A helical tryptophan is the landmark of this site on the MmyB-like transcription regulator ligand binding domain-containing protein from Pseudomonadota. The starting design, a 76-residue minibinder, meets it with side chains from each of its three helices. All structures and binding effects described here are computed, not observed.

Target sequence: MAALAGVGLTWYTWLEQGRDINVSASFLDNISRVLKLDETERRHLFLLAHHRPPAINGRPWCALPPLVRRVIDDLALRPAYVMNLRWDVIGWNAAAERLFGFEARDPAERNMLWMLFADDRLSSRIVEWDMQAPQILASFRRDYAQAPDDEDMIGLVETLEQCSPAFRDLWRRHDVHGRCQGRRSFLVAGIGAVAFEHSTFIVDEEKHLRLVVYAALEEGDTSGALRGANAL

Starting binder: SREYLKQMGHLARYLWEAVKEHGIITPEARRLFREADRVIRVMGGDPELMERAADILLELIRDLFRTYTRWVRARQ

Predicted complex (target, then binder):
């Protein structure tokens, strides 16, 4: 590797010269105006520039209540996470981290629908994804119906319809077969396929927060799944 | 400003990578990419060359984004 004539020849090198410059929302608004983008085009520009779902306009983030935080942390052997009505993930325990990989995602990308459909990093670890995806979308459709005029919900769906053909095709089926509980198997690193029962609980008075809990179907294997043991 | 120009560079790179992934980089985008690289290499802090780089990057952003949106619509 040399400080040869090539080092200063690319603007990639210029971008790397120790300057930590993020593409800001205000900058993207300016570009949107210069390019005369409509609202849908603006959403696509933000998605491409940030690789994340549209922000929630003007709403405070739903904070994770401290008692709920303690509850999910006490469920050490049960993967558990909390999401709001739009399915933005706002808290999770260590067991859920093993299944879903929330920490590897930019905080702005921690939306369960986004994580499942915008790429295949999560969906590739769900056994029989083609059977699971319609059930997951049926569950989201019920939450979507609770806020039919919410621009943040509409914006998320429109963005996913534009960038995910799989989401678009399934969303257009209008399938409402869904239960707030079911079975789902994951490919878990170092273990293989692990079957879970899952259920969703509303945990706040305003009915915005969903606690999702997974329990391994072979109860004695929950500790084994976490340690890679084959007995209990 | 220099920070604005850097943001244009980052956006152009993100769009370039998105369009390149689908094999749809246009000849005009390739020309603009190389022209931007040439100007940025020699511009230093020269205001006229920085303005030139910004103009080239804006045209590149316009071309890449139009190409991407056409590709997305063709898949609907």
């Amino acid at each position: 590797m040399a400080a040869l004539a090539g080092v200063g020849l690319t603007w990639y090198t210029w971008l790397e010269q120790g300057r930590d410059i993020n593409v800001s929302a205000s900058f993207l608004d300016n570009i949107s105006r210069v390019l005369k983008l409509d609202e849908t085009e603006r959403r696509h520009l933000f998605l491409l520039a940030h690789h994340r779902p549209p922000a929630i306009n003007g709403r405070p983030w739903c904070a994770l209540p401290p008692l709920v935080r303690r509850v999910i942390d006490d469920l050490a052997l049960r993967p558990a996470y909390v999401m709001n009505l739009r399915w933005d993930v706002i808290g999770w325990n260590a067991a859920a981290e093993r299944l879903f990989g929330f920490e590897a995602r930019d905080p702005a990308e921690r939306n369960m629908l986004w994580m499942l459909f915008a790429d295949d990093r999560l969906s590739s670890r769900i056994v029989e994804w083609d059977m699971q995806a319609p059930q997951i979308l049926a569950s989201f459709r019920r939450d979507y119906a609770q806020a039919p005029d919410d621009e943040d919900m509409i914006g998320l769906v429109e963005t996913l319809e534009q960038c995910s053909p799989a989401f678009r095709d399934l969303w257009r089926r209008h399938d409402v077969h869904g239960r707030c509980q079911g079975r789902r198997s994951f490919l878990v690193a170092g273990i293989g396929a692990v079957a879970f029962e899952h259920s969703t609980f509303i945990v706040d008075e305003e009915k915005h927060l969903r606690l999702v809990v997974y329990a391994a179907l072979e109860e004695g294997d929950t500790s084994g799944a976490l340690r890679g043991a084959n007995a209990l | 400003s220099r920070e604005y120009l850097k943001q244009m560079g980052h956006l152009a790179r993100y769009l370039w990578e998105a369009v390149k992934e689908h094999g749809i980089i246009t000849p005009e985008a390739r020309r603009l990419f190389r022209e931007a690289d040439r100007v940025i290499r020699v511009m230093g802090g020269d205001p006229e060359l920085m303005e030139r780089a910004a103009d080239i990057l804006l045209e590149l952003i316009r071309d890449l984004f139009r190409t991407y949106t056409r590709w997305v619509r063709a898949r609907q």

That tryptophan is target W11. Binder helix 1 also lies against target W14, I21 and F27, while helix 3 reaches target L35, E41 and H44. All mutations are in the binder.

## Mutant 1: E3R, K6Y

When E3R and K6Y are applied, contact with the target should strengthen, according to the prediction. In helix 1, position 3 still touches target I21. Y6 gives up the lysine's hydrogen bond to the target W14 backbone, but stays against W14 and I21 and adds Q17 and G18. Binder D37 also loses a hydrogen bond. The ring's broader coverage may outweigh these losses, though neither mutation is tested alone. Both carry forward.

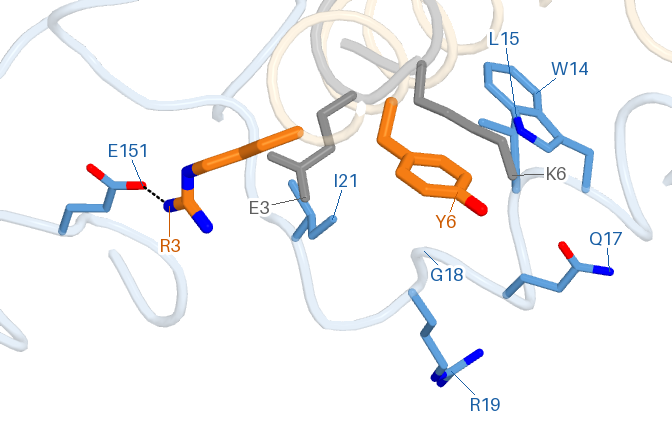
K6Y and E3R, with old side chains gray, new ones orange, and target residues including W14, Q17, G18 and I21 blue. Only one of the repeated predictions is pictured each time, with dashes for its possible hydrogen bonds; only those that persist from model to model count as bonds in the text.

## Mutant 2: Q7F, R13Y, F65L

Q7F, R13Y and F65L: a worse predicted binder. Y13 and, in helix 3, L65 keep their predecessors' partners. F7 cannot make the glutamine's hydrogen bonds to the side chain and backbone of target S24, a plausible source of the decline.

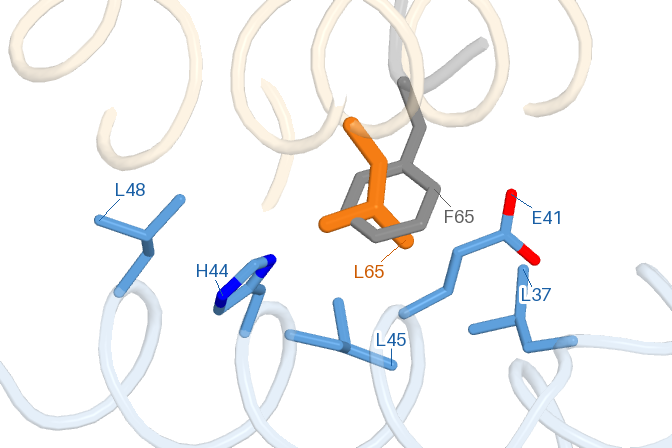
F65L beside target L37, E41, H44, L45 and L48.

## Mutant 3: L5M, R41T

Once L5M and R41T are in the sequence, predicted affinity is about the same. Methionine takes over leucine's hydrophobic contact with target W14, and position 41 in helix 2 only grazes target T10 in either form. Neither mutation is kept.

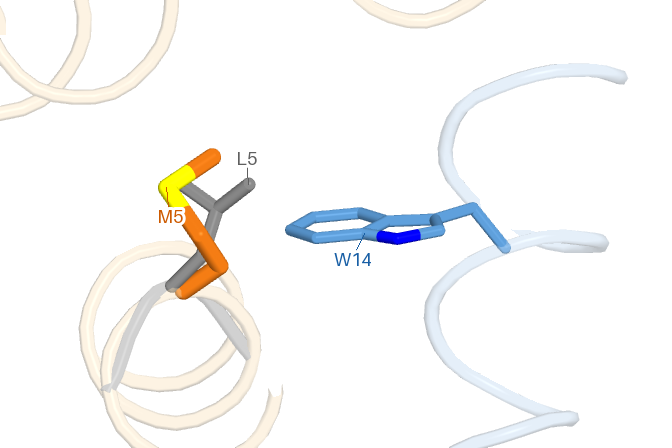
L5M at target W14, with the old binder overlaid on the new pose.

## Mutant 4: A12T, F65T, Y68E

With A12T, F65T and Y68E applied, binding is expected to strengthen. T12 stays on target W11. In helix 3, the smaller T65 keeps target L37 but releases E41, H44 and L45, while E68 trades target L48 for a hydrogen bond to H44.

Binder L15, T69 and V72 pick up target L45, E41 and H44 respectively, although binder L11 loses target I31 and binder L60 loses target W11. Removing bulky rings may let neighboring residues settle closer. The mutations enter the running best as a group.

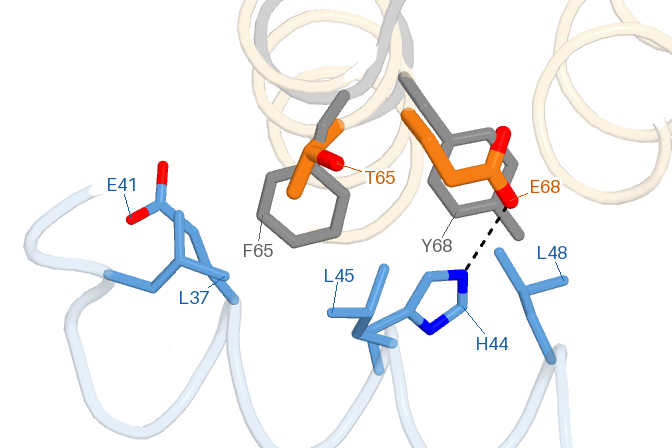
F65T and Y68E near target L37, E41, H44, L45 and L48.

## Mutant 5: R3H, L57I

R3H with L57I: a far worse binder in the prediction. Previously, R3 touches target I21, and L57 in helix 3 rests on target W11. Isoleucine branches closer to the backbone and may fit the tryptophan poorly, but the mutant has no reliable pose to confirm this.

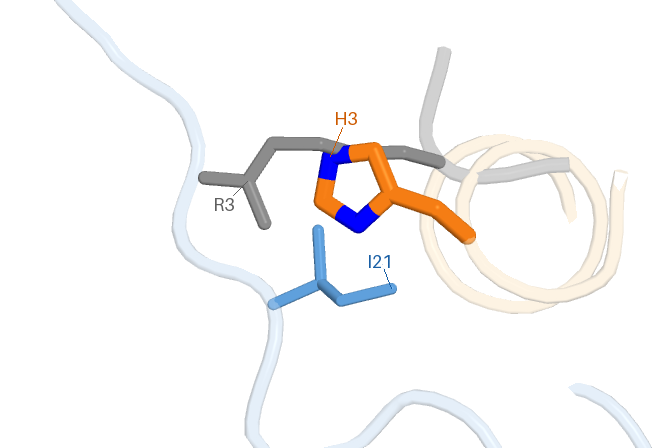
R3H near target I21, overlaid on the earlier design's pose.

## Mutant 6: Q7R, T12W, T69Y

Once Q7R, T12W and T69Y are present, computed affinity is far lower. They replace the glutamine bonded to target S24, a threonine against target W11, and another against target E41 and H44. Each replacement is larger, so crowding is possible, but the complex cannot be modelled with confidence.

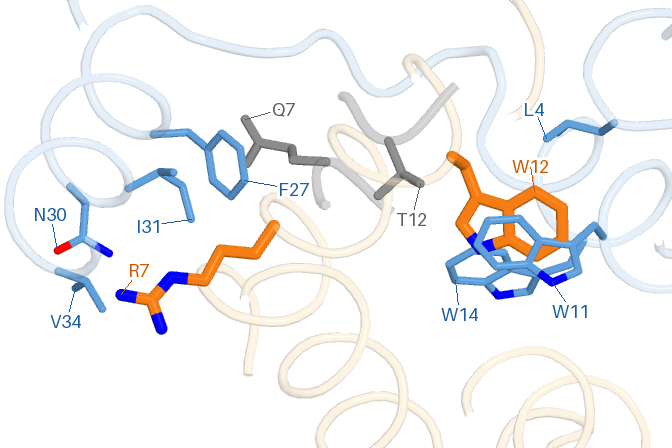
Q7R and T12W on the earlier design's pose, with target residues including W11, W14 and F27.

## Mutant 7: Y14V, R41H, L57M

When Y14V, R41H and L57M are applied, predicted binding weakens sharply. In the running best, Y14 touches target A49, R41 hydrogen-bonds to target T10, and L57 meets target W11. No dependable pose emerges. Replacing L57 is a feature shared with mutant 5, which makes it a suspect without isolating it.

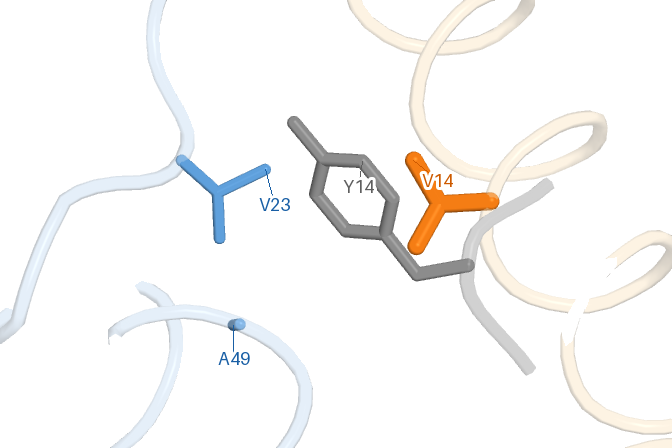
Y14V near target V23 and A49, placed on the earlier design's pose.

## Mutant 8: L57F, R62L

L57F and R62L: a much worse predicted binder. These helix 3 positions ordinarily lie against target W11 and L35 respectively. The mutant's placement is too uncertain to explain the result, though a rigid phenyl ring may not fit the space that leucine fills.

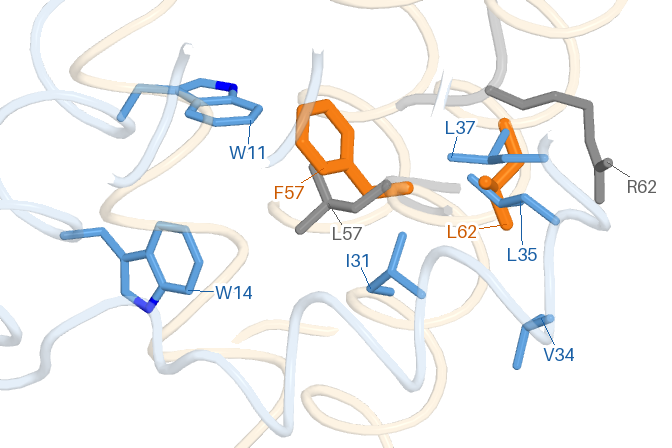
R62L and L57F on the earlier design's pose, with target residues including W11, V34 and L35.

## Mutant 9: H22R, E68Y

Once H22R and E68Y are in the sequence, affinity is expected to be higher. H22 in helix 1 has no stable partner, whereas R22 forms a salt bridge with target D106. The restored Y68 loses the glutamate's hydrogen bond to target H44, but lies against H44, L48 and D106 and hydrogen-bonds to D106.

A positive charge and a hydroxyl both suit this acidic loop residue, so the gain may be shared. Both mutations join the running best.

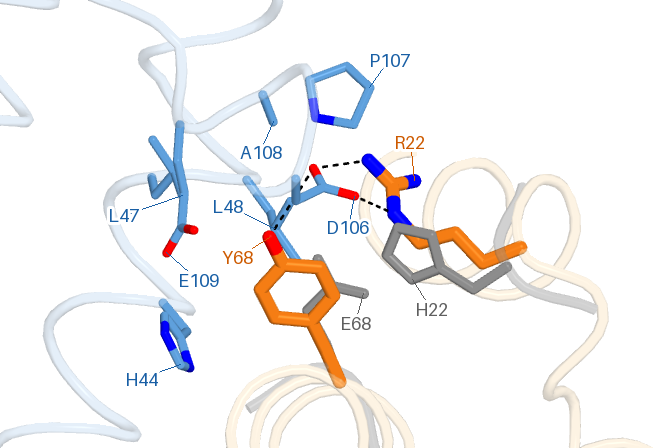
E68Y and H22R near target H44, L48 and D106, with the old binder overlaid on the new pose.

## Mutant 10: Y14M, D37E

With Y14M and D37E applied, modelled binding persists essentially unchanged. Position 14 shifts from target R52 to A49. In helix 2, the longer E37 loses target V7 but retains T10 and W11. Both positions appear to allow some variation, and the running best stands.

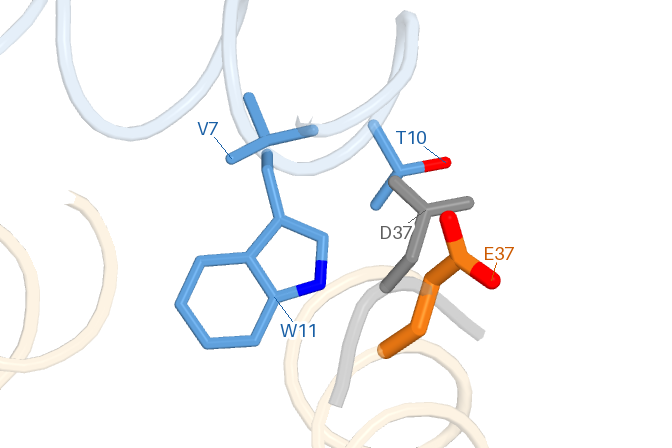
D37E beside target V7, T10 and W11.

## Mutant 11: Y6R, D37E

Y6R with D37E: a worse binder, as computed. R6 bonds to the target W14 backbone, as the original lysine does, but loses target G18 and the hydrogen bond to Q17. E37 touches only target W11, and binder Q7 loses its bond to the target S24 side chain. Since D37E is tolerated in mutant 10, losing the tyrosine is the likelier cause.

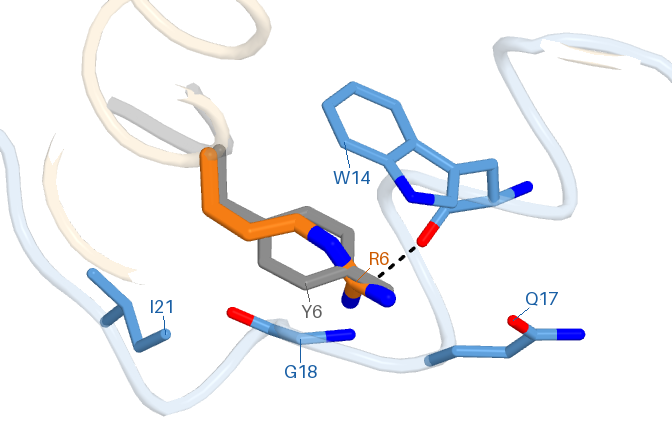
Y6R beside target W14, Q17, G18 and I21.

## Mutant 12: T12S, R41K

Once T12S and R41K are introduced, expected affinity is roughly unchanged. Serine, small and polar like threonine, maintains contact with target W11. Lysine preserves the charge at the interface's edge, just brushing target T10. Neither is retained.

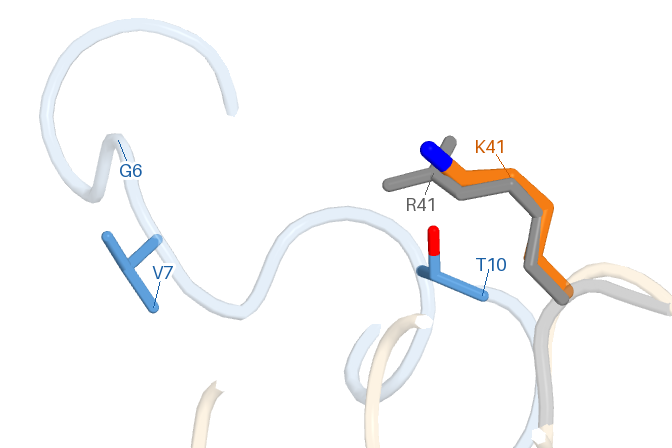
R41K near target G6, V7 and T10.

## Mutant 13: Y68E, W71L

When Y68E and W71L are applied, contact with the target is predicted to weaken greatly. Both helix 3 rings previously rest on target D106, and the mutant has no trustworthy pose. E68 is compatible with the gain in mutant 4, so the trouble may lie in losing W71, or in placing an acid near target D106 now that binder R22 engages it.

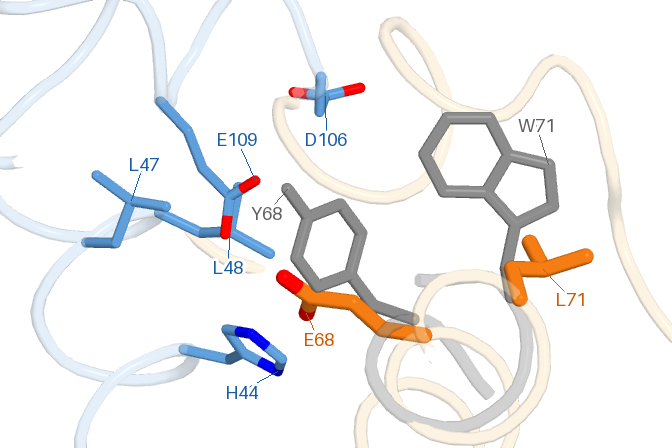
Y68E and W71L on the earlier design's pose, near target H44, L48 and D106.

## Mutant 14: E17W, D37M

E17W and D37M: little change in predicted binding. In helix 1, W17 forfeits a hydrogen bond to target Y12 and finds no lasting partner. M37 covers target V7, T10 and W11 as aspartate does, suggesting that charge is dispensable there. The running best stays.

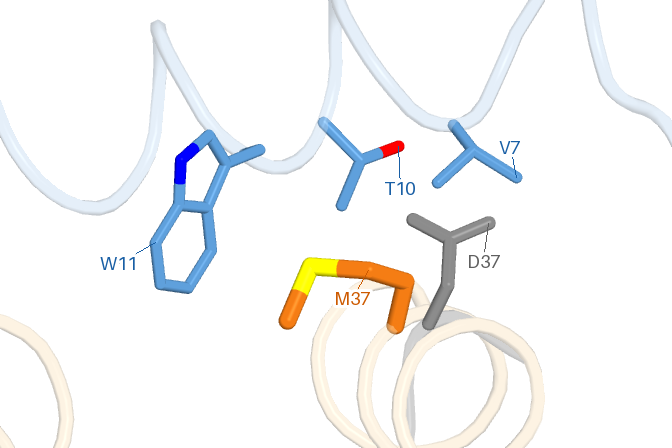
D37M beside target V7, T10 and W11.

## Mutant 15: Q7F, L58M

Once Q7F and L58M are in place, modelled affinity is lower. M58 in helix 3 adds target I31 to V34 and L35. F7 again lacks the hydrogen bonds to target S24, while binder R3 and Y6 lose target I21 and Q17 respectively. Together with mutant 2, this suggests that glutamine helps seat helix 1.

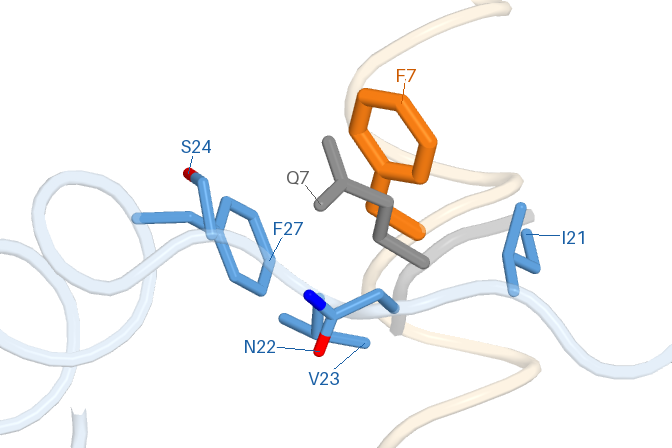
Q7F beside target I21, N22, V23, S24 and F27.

## Mutant 16: Y4H, R66K

With Y4H and R66K applied, binding is expected to hold about level. H4 in helix 1 keeps a ring against target F27 but drops the hydrogen bond to N30. K66 in helix 3 preserves the salt bridge to target E41. Ring and charge may suffice, though neither mutation carries forward.

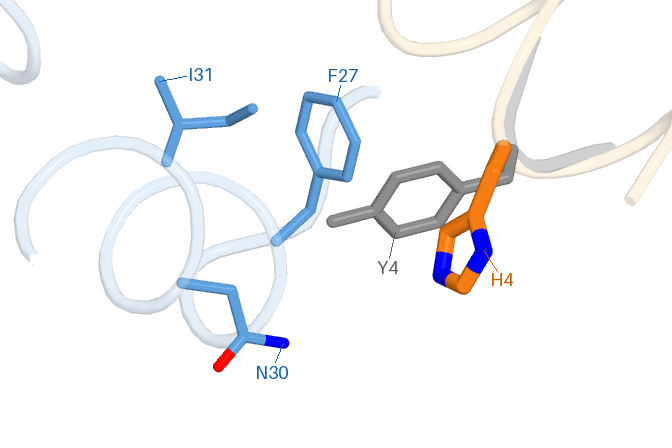
Y4H beside target F27, N30 and I31.

## Mutant 17: Q7I, L57D

Q7I with L57D: a far worse predicted binder. Isoleucine cannot reproduce the side-chain hydrogen bonds to target S24, and aspartate puts a charge where leucine meets target W11. Either could be costly, and without a credible pose the new contacts are unknown.

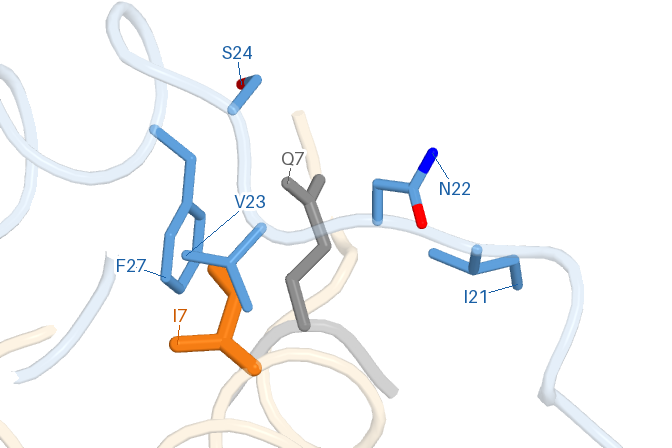
Q7I near target I21, S24 and F27, overlaid on the earlier design's pose.

## Mutant 18: R3E, H10E, Y14Q

Once R3E, H10E and Y14Q are in helix 1, predicted affinity is lower. E3 still touches target I21, while Q14 leaves target R52 and only skims A49. E10 moves from target L15 to V23 and loses the histidine's hydrogen bonds to the G18 and I21 backbone. Binder Q7 also loses its bond to the target S24 side chain. A looser hold on this loop may explain the decline.

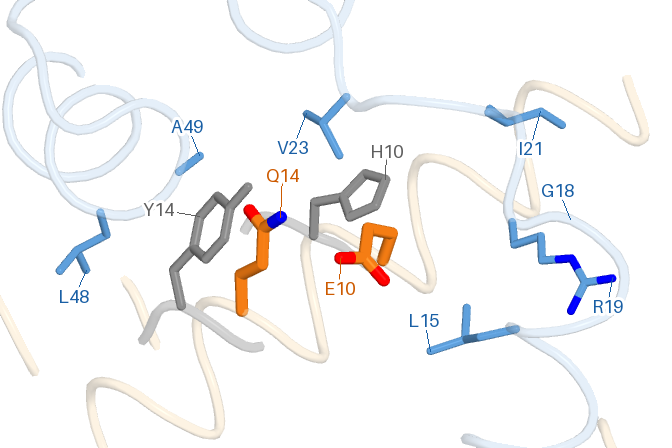
H10E and Y14Q with target residues including L15, G18, I21, V23 and A49.

## The final design

Mutant 9 is the best overall and is predicted to bind far better than the start. It carries E3R, K6Y, A12T, H22R and F65T, with position 68 back at its original tyrosine.

Final binder: SRRYLYQMGHLTRYLWEAVKERGIITPEARRLFREADRVIRVMGGDPELMERAADILLELIRDLTRTYTRWVRARQ

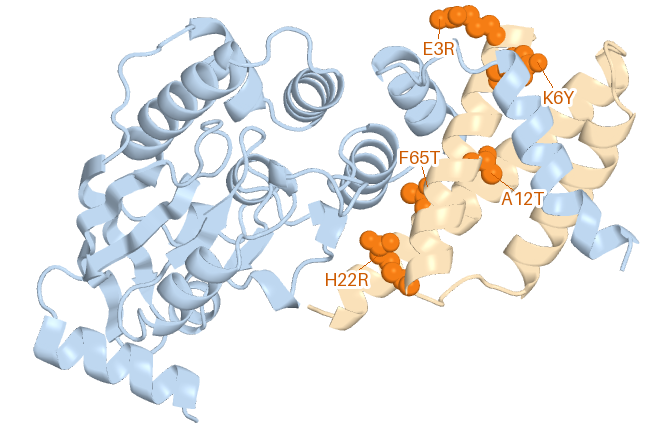
The final complex, with the target pale blue, the binder pale orange, and side chains that differ from the start as orange spheres.

## What the predictions favor

Around target W11, the predictions favor leucine at binder position 57 and a small residue at 12. Every mutant that replaces L57 fares far worse, even with a hydrophobic substitute, although each also carries other mutations.

Along the target stretch from W14 to S24, they favor side chains that combine packing with hydrogen bonding: binder Y6, Q7 and H10. Toward target H44 and D106, the preferred binder combination is a small T65, a positive R22, and aromatic Y68 and W71.

Binder positions 4, 5, 17, 37 and 66 tolerate certain substitutions without predicted gain. The changes to avoid, all inferred from combined mutations, are replacing L57, putting a hydrophobic residue at 7, arginine at 6 or glutamate at 10, enlarging positions 7, 12 and 69 together, and removing both rings that face target D106.